Q: A lone histidine lies on a strand of this site, among lysines, arginines and leucines. What protein is it part of?

A: Bacterial translation initiation factor IF-1, the target here of a 73-residue helical minibinder. Every structure and binding outcome discussed is computed, not measured.

Q: These are the starting sequences.

Target: MPGQDAIYLEGTVIDVLKEAKLFRVELVNGHRLLGHVSLRRREEAAELKPGDKVNLEMSPFDFSKGRIVFRTETK

Binder: SRIQREFKEILSQIGSEERAEEAQEEVLDYFELIEKNGKSEDTKEDLLDVIQFYFSDKEIYDELKKLVLALFA

A model of the two together, with the target as the first chain:
């Protein structure tokens, strides 16, 4: 099932690599990663900019990247 | 399409990664987008980003990348 092994962390957007699609995100501990936005959430991501806080769904086995999730996806 | 079916079959057989179901859902969304709106370079780049996001194994990534490129050829 989606998210069964996922962890959820908060980060701050520090760079827009592809508008609405791909962002560089920094966690509170300074770790930087690539945040990916799924096709279904592109409209919600359209206004994300440096400084915005985002929630990331990540594998505990790979901290180089995460999926940016929105309020309706987080639990 | 035949390439889309092969793509889905590879994802099903890989099933060894816990995120394989998430990858399949997102890939299927892109297949629907292609069928409705046609092929585009933007959609190709997006799908390549998706497989790179979900798959770290180089052999799996290379195989899926070949299928994406063939799909958009």
């Amino acid at each position: 099932m989606p998210g069964q092994d996922a962890i959820y962390l908060e980060g701050t957007v520090i760079d827009v690599l592809k508008e609405a699609k791909l962002f560089r995100v920094e966690l509170v501990n300074g770790h930087r990663l690539l945040g990916h936005v799924s096709l279904r959430r592109r409209e919600e991501a359209a206004e994300l900019k440096p400084g915005d806080k985002v929630n990331l769904e990540m594998s505990p086995f790979d901290f180089s990247k995460g999926r940016i999730v929105f309020r309706t996806e987080t639990k | 399409s035949r390439i889309q079916r092969e793509f889905k079959e590879i994802l099903s057989q890989i099933g060894s990664e816990e995120r394989a179901e998430e990858a399949q859902e997102e890939v299927l969304d892109y297949f629907e987008l292609i069928e409705k709106n046609g092929k585009s370079e933007d959609t190709k780049e997006d799908l390549l980003d998706v497989i790179q996001f979900y798959f770290s194994d180089k052999e799996i990534y290379d195989e899926l990348k070949k299928l994406v490129l063939a799909l958009f050829a």

Each mutant is compared with the parent sequence, the best binder so far. Take E to R at position 21 with E to K at position 22. E21 hydrogen-bonds to the backbone of target M1, while E22 touches target P2 and G3 and lies near the acidic E57. Does the binder attach better afterward?

A: Yes, it is predicted to attach better, and this mutant becomes the parent sequence. R21 finds no steady partner, but K22 forms a salt bridge with target E57 and a hydrogen bond to target Y8. Removing an acid beside E57 may help, though the two mutations cannot be separated.

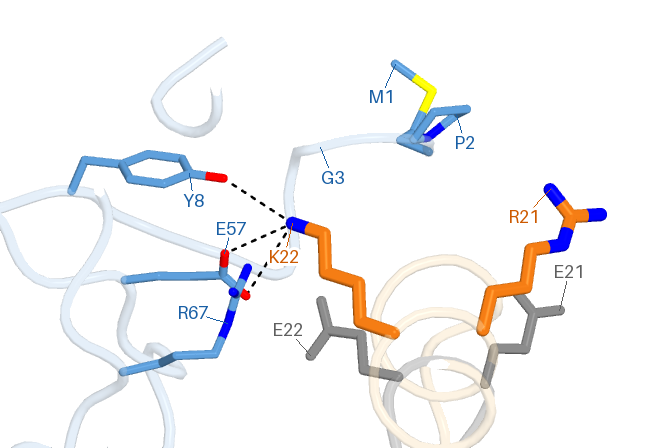
E to R at position 21 and E to K at 22 near target M1, Y8 and E57, with old side chains gray, new ones orange and target residues blue. Throughout, dashed lines are the polar contacts of just the one model drawn; some don't hold up in repeat predictions, and the text doesn't count them.

Q: Binder S56, in a loop, now hydrogen-bonds to target D62. True or false: S to N at position 56 boosts affinity.

A: False; predicted affinity goes down. N56 only grazes D62, so the small hydroxyl probably fits that spot better than an amide.

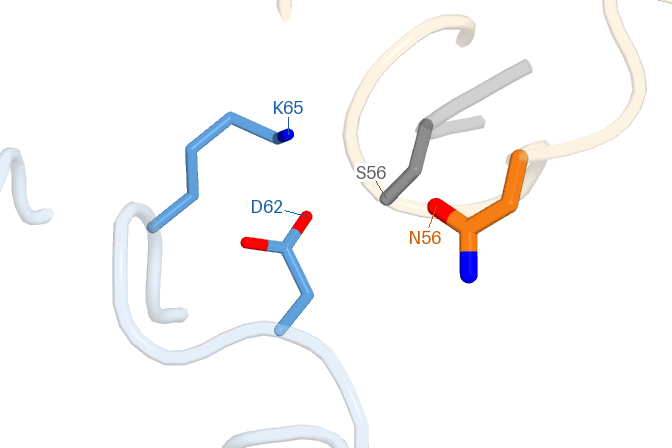
S to N at position 56, with target D62 and K65.

Q: Binder E18, on helix 2, brushes target G3 and Q4. Does E to V at position 18 make a weaker binder?

A: Yes, a weaker one in the prediction. V18 hardly reaches target D5, and binder S16 stops resting against that residue. In this pose, valine seems to find little to cover.

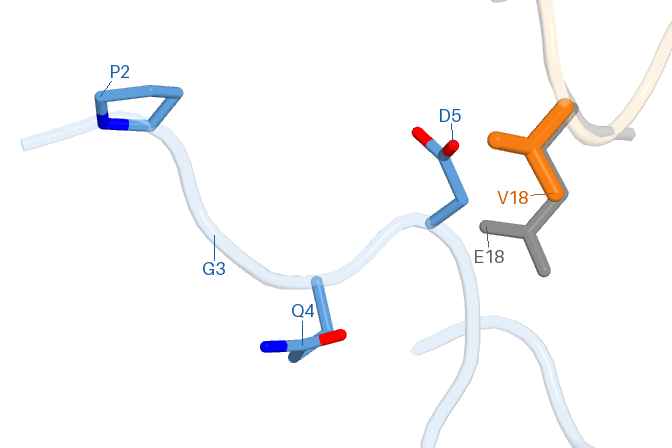
E to V at position 18, with target G3, Q4 and D5.

Q: Binder E26 hydrogen-bonds to target H36, lies against S38 and pairs with R67, while binder S56 bonds to target D62. Is E to D at position 26 with S to D at position 56 worth keeping?

A: No, predicted binding declines. The mutant has no reliable placement on the target, so its contacts cannot be read, and neither mutation can be singled out.

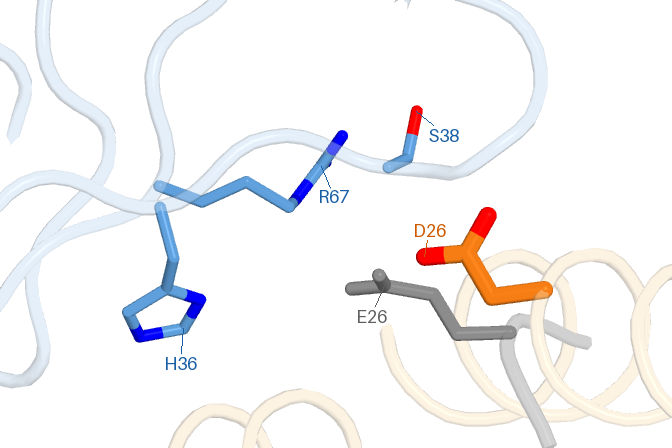
E to D at position 26, with target H36, S38 and R67.

Q: Binder R19 makes only glancing contact with target S59. What is the expected outcome of R to N at position 19?

A: Likely comparable to the parent sequence, which stays. N19 holds no lasting contact, suggesting that the arginine contributes little here.

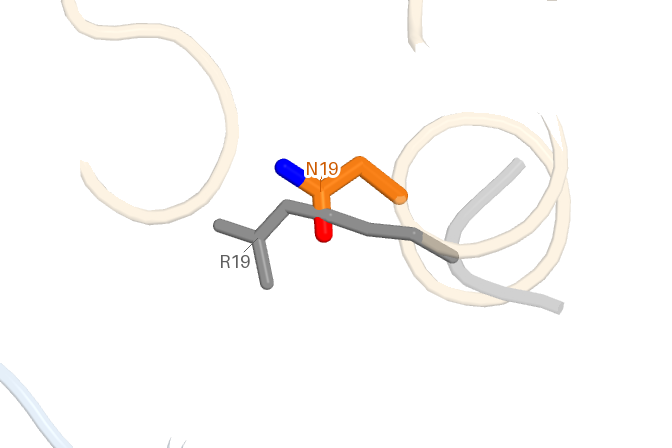
R to N at position 19, with the old binder laid onto the new pose.

Q: Binder F55, in a loop, just brushes target K65. Does F to I at position 55 improve attachment?

A: Yes, it is modelled to attach better, and the mutation is carried forward. I55 has no steady target contact, but binder F53 gains packing against target M58 and S59, and binder R19 against target P60. The benefit may be indirect, through how neighboring residues settle.

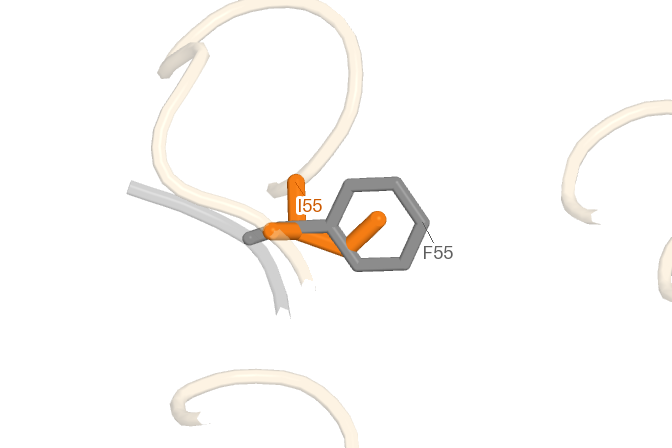
E is unchanged nearby; the mutation shown is F to I at position 55.

Q: Binder E25 pairs with target R40, and binder D46, on helix 3, with target K18, K21 and R42. True or false: E to K at position 25 with D to E at position 46 raises affinity.

A: False; computed affinity falls. K25 puts a positive charge beside R40, and E46 keeps the bridges to K21 and R42 but loses K18. Either could be responsible.

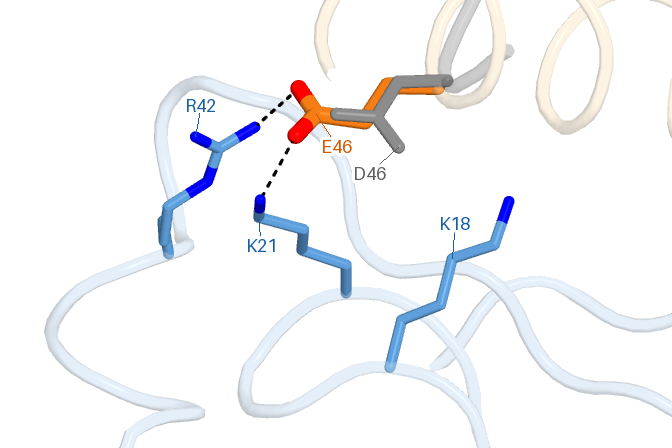
D to E at position 46, with target K18, K21 and R42.

Q: Binder E18 now has no stable contact, and binder R19 rests on target P60. Does E to V at position 18 with R to N at position 19 weaken binding?

A: No, it is predicted to be stronger, and both enter the parent sequence. The pose shifts: V18 packs against target Q4, A6 and S59, while N19 skims S59, D62 and K65. Binder E17 and R21 gain hydrogen bonds to target S59 and Q4, respectively. Neither mutation helped alone in the earlier parent sequence, so valine's value apparently depends on its surroundings, which now include both N19 and I55.

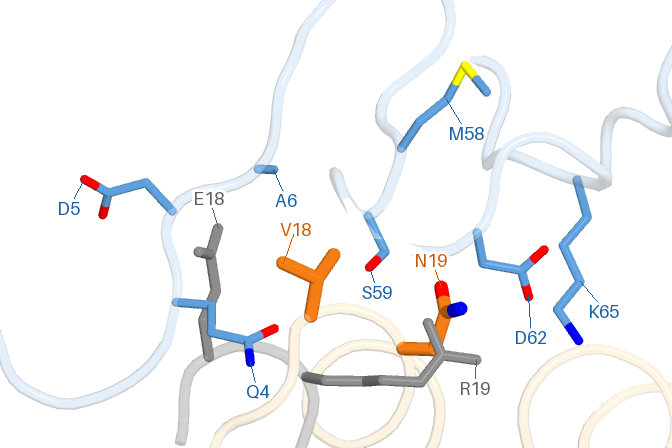
E to V at position 18 and R to N at 19 near target Q4, A6 and S59, with the old binder laid onto the new pose.

Q: With binder V18 against target Q4, A6 and S59, is V to N at position 18 worth adopting?

A: No, modelled binding declines. N18 only grazes target D5 and A6, and the hydrogen bonds from binder E17 and R21 disappear. In this pose the patch seems to prefer a nonpolar side chain.

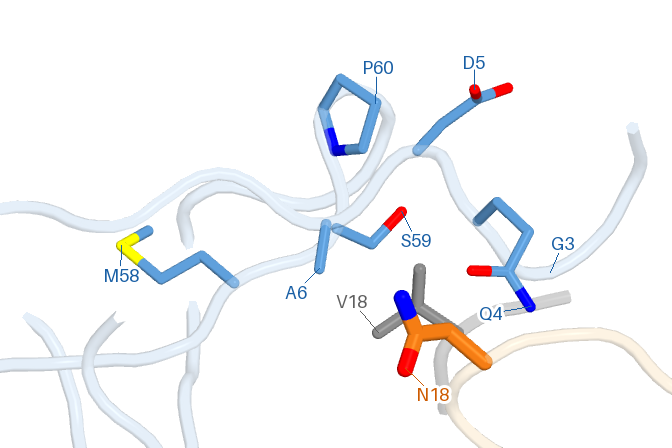
V to N at position 18, with target Q4, D5, A6 and S59.

Q: Binder L33 touches target L39. Binder F53 nestles among target L22, L34, G35, H36, K65 and G66, with a backbone hydrogen bond to K65. What is expected from L to K at position 33 with F to L at position 53?

A: Likely much impaired. The pose moves, and although K33 still touches L39, L53 loses L22, L34, G35 and the backbone bond. Leucine plausibly fills less of the surface that the glycines leave open for a flat ring, but K33 may share the blame.

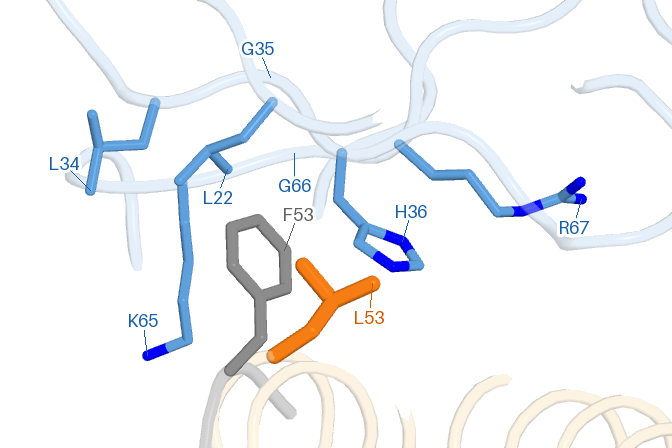
F to L at position 53, with target L22, L34, G35, H36, K65 and G66.

Q: Binder V18 covers target Q4, A6 and S59. Binder E26 contacts target H36, S38, R67 and the backbone of L39. After V to E at position 18 with E to D at position 26, does the binder attach better?

A: No, it is predicted to attach far less well. In a shifted pose, E18 sits near the like-charged target D5, and D26 scarcely reaches S38. Repulsion and shorter reach may both count.

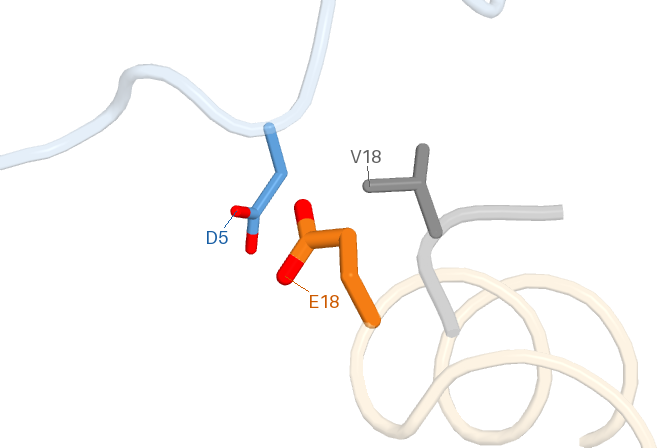
V to E at position 18 near target D5, with the old binder laid onto the new pose.

Q: Binder E17 hydrogen-bonds to target S59, and binder F53 occupies its hollow beside target H36. True or false: E to V at position 17 with F to D at position 53 boosts affinity.

A: False; predicted affinity drops sharply, and no dependable pose emerges. Placing a charge on a largely nonpolar surface is a likely cause, although position 17 changes too.

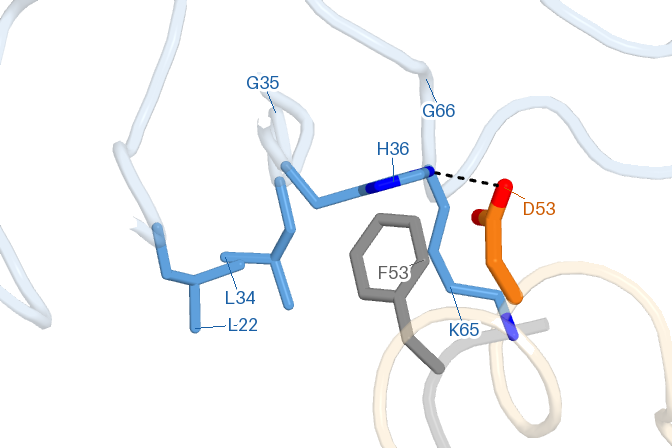
F to D at position 53, with target L22, L34, H36 and K65.

Q: Binder K22 lies against target E57 and R67, forming a salt bridge with E57. Does K to S at position 22 make a weaker binder?

A: Not weaker; stronger, by prediction, and S22 is kept. It touches both residues only lightly, so the salt bridge is dispensable. Between an acid and a base, a small neutral residue may do best because it repels neither.

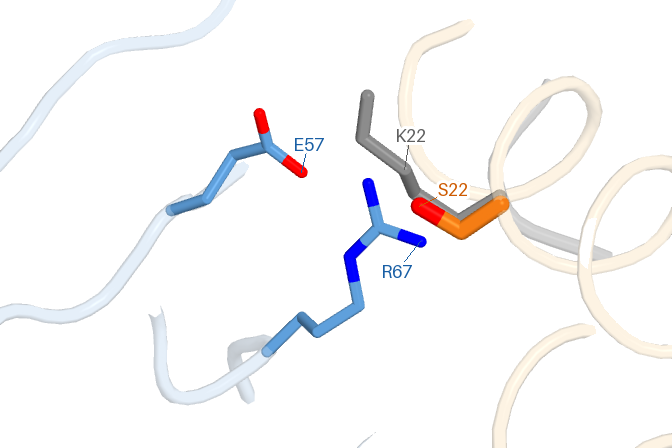
K to S at position 22, with target E57 and R67.

Q: Binder E25 now pairs with target R67, while binder Y30 touches target L39 and hydrogen-bonds to R42. Is E to Q at position 25 with Y to I at position 30 worth keeping?

A: Yes, computed binding improves, giving a new parent sequence. Q25 merely brushes target R40, and I30 target L39, so their own contacts do not explain it. Binder V18 gains a backbone hydrogen bond to target D5 and packing on E57, which may reflect better seating.

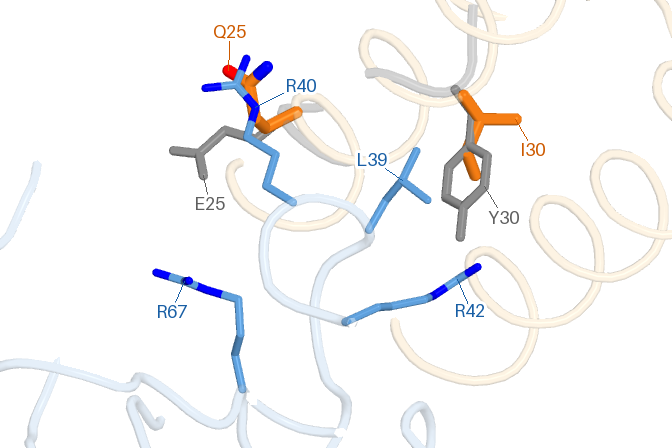
E to Q at position 25 and Y to I at 30, with target L39, R40, R42 and R67.

Q: Binder E26 packs against target H36 and S38 and bonds to the backbone of L39. What is the expected outcome of E to D at position 26 alone?

A: Likely impaired. D26 retains S38 and L39 but loses H36. Glutamate's extra carbon seems necessary to span all three, which fits both earlier mutants carrying D26.

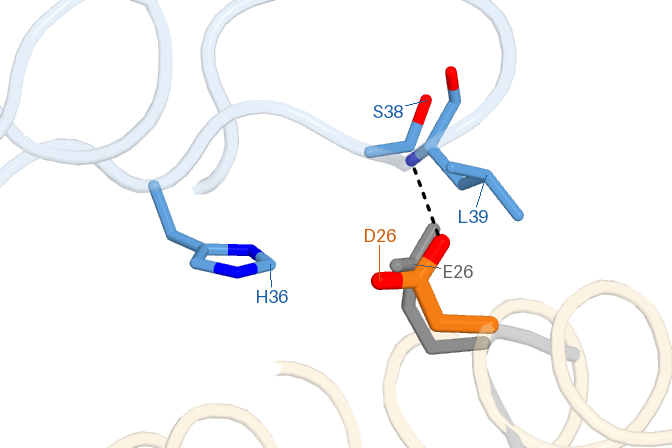
E to D at position 26, with target H36, S38 and L39.

Q: Binder E17 sits near the like-charged target D5, and binder D42 has no steady partner. Does E to D at position 17 with D to E at position 42 improve attachment?

A: No, it is predicted to attach about as before, so neither is kept. D17 hardly meets D5, and E42 bridges to target K21 and R42. Binder D46 already pairs with both, so another acid may add little.

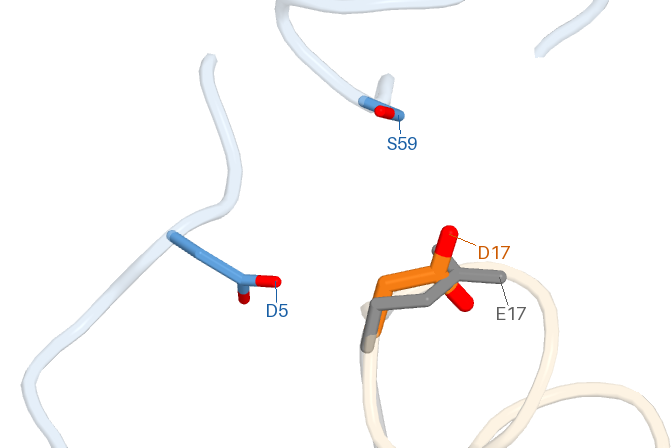
E to D at position 17, with target D5 and S59.

Q: Given those salt bridges from binder D46 to target K21 and R42, true or false: D to Y at position 46 boosts affinity.

A: False; modelled affinity falls steeply. Y46 lies against target K21, L39 and R42 but cannot replace the charge pairing. This basic patch appears to need an acid more than extra bulk.

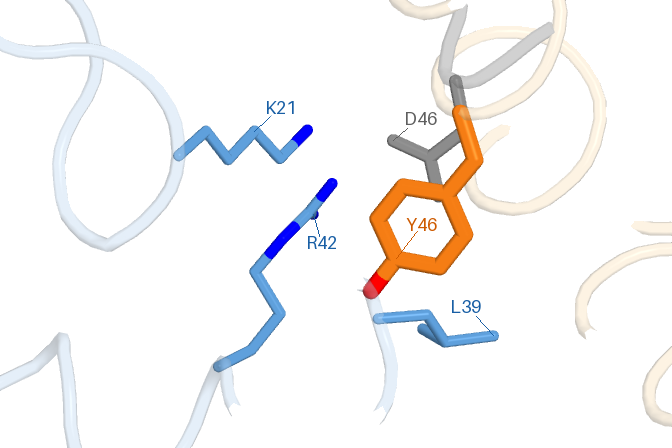
D to Y at position 46, with target K21, L39 and R42.

Q: Which design is best overall?

A: The parent sequence carrying V18, N19, R21, S22, Q25, I30 and I55. It is predicted to bind far better than the starting design, with a confidently modelled interface.

Final binder: SRIQREFKEILSQIGSEVNARSAQQEVLDIFELIEKNGKSEDTKEDLLDVIQFYISDKEIYDELKKLVLALFA

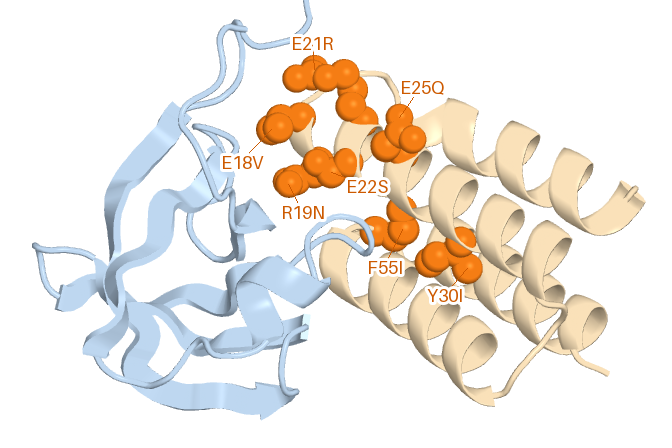
The final complex, with the target pale blue, the binder pale orange and side chains that differ from the start as orange spheres.

Q: What does this target want from a binder?

A: The predictions favor an aromatic ring at binder position 53, against target L22, L34, G35, H36, K65 and G66, though that position only ever changes alongside another. They favor a glutamate at 26, long enough to span target H36, S38 and L39, and an aspartate at 46 facing target K21 and R42. In the final model, binder Y54 also bonds to target H36, binder D29 pairs with target R40, and binder E45 and D49 pair with target K18.

Toward the target's N-terminus and E57, they favor a small neutral residue at 22 and, once N19 and I55 are present, valine at 18. Binder R21 ends up paired with target D5.

They disfavor shortening E26, trading the charge at 46 for bulk, putting asparagine at 56, or making 18 polar once valine is seated, and probably also shrinking or charging F53. Extra salt bridges alone do not guarantee better predicted binding.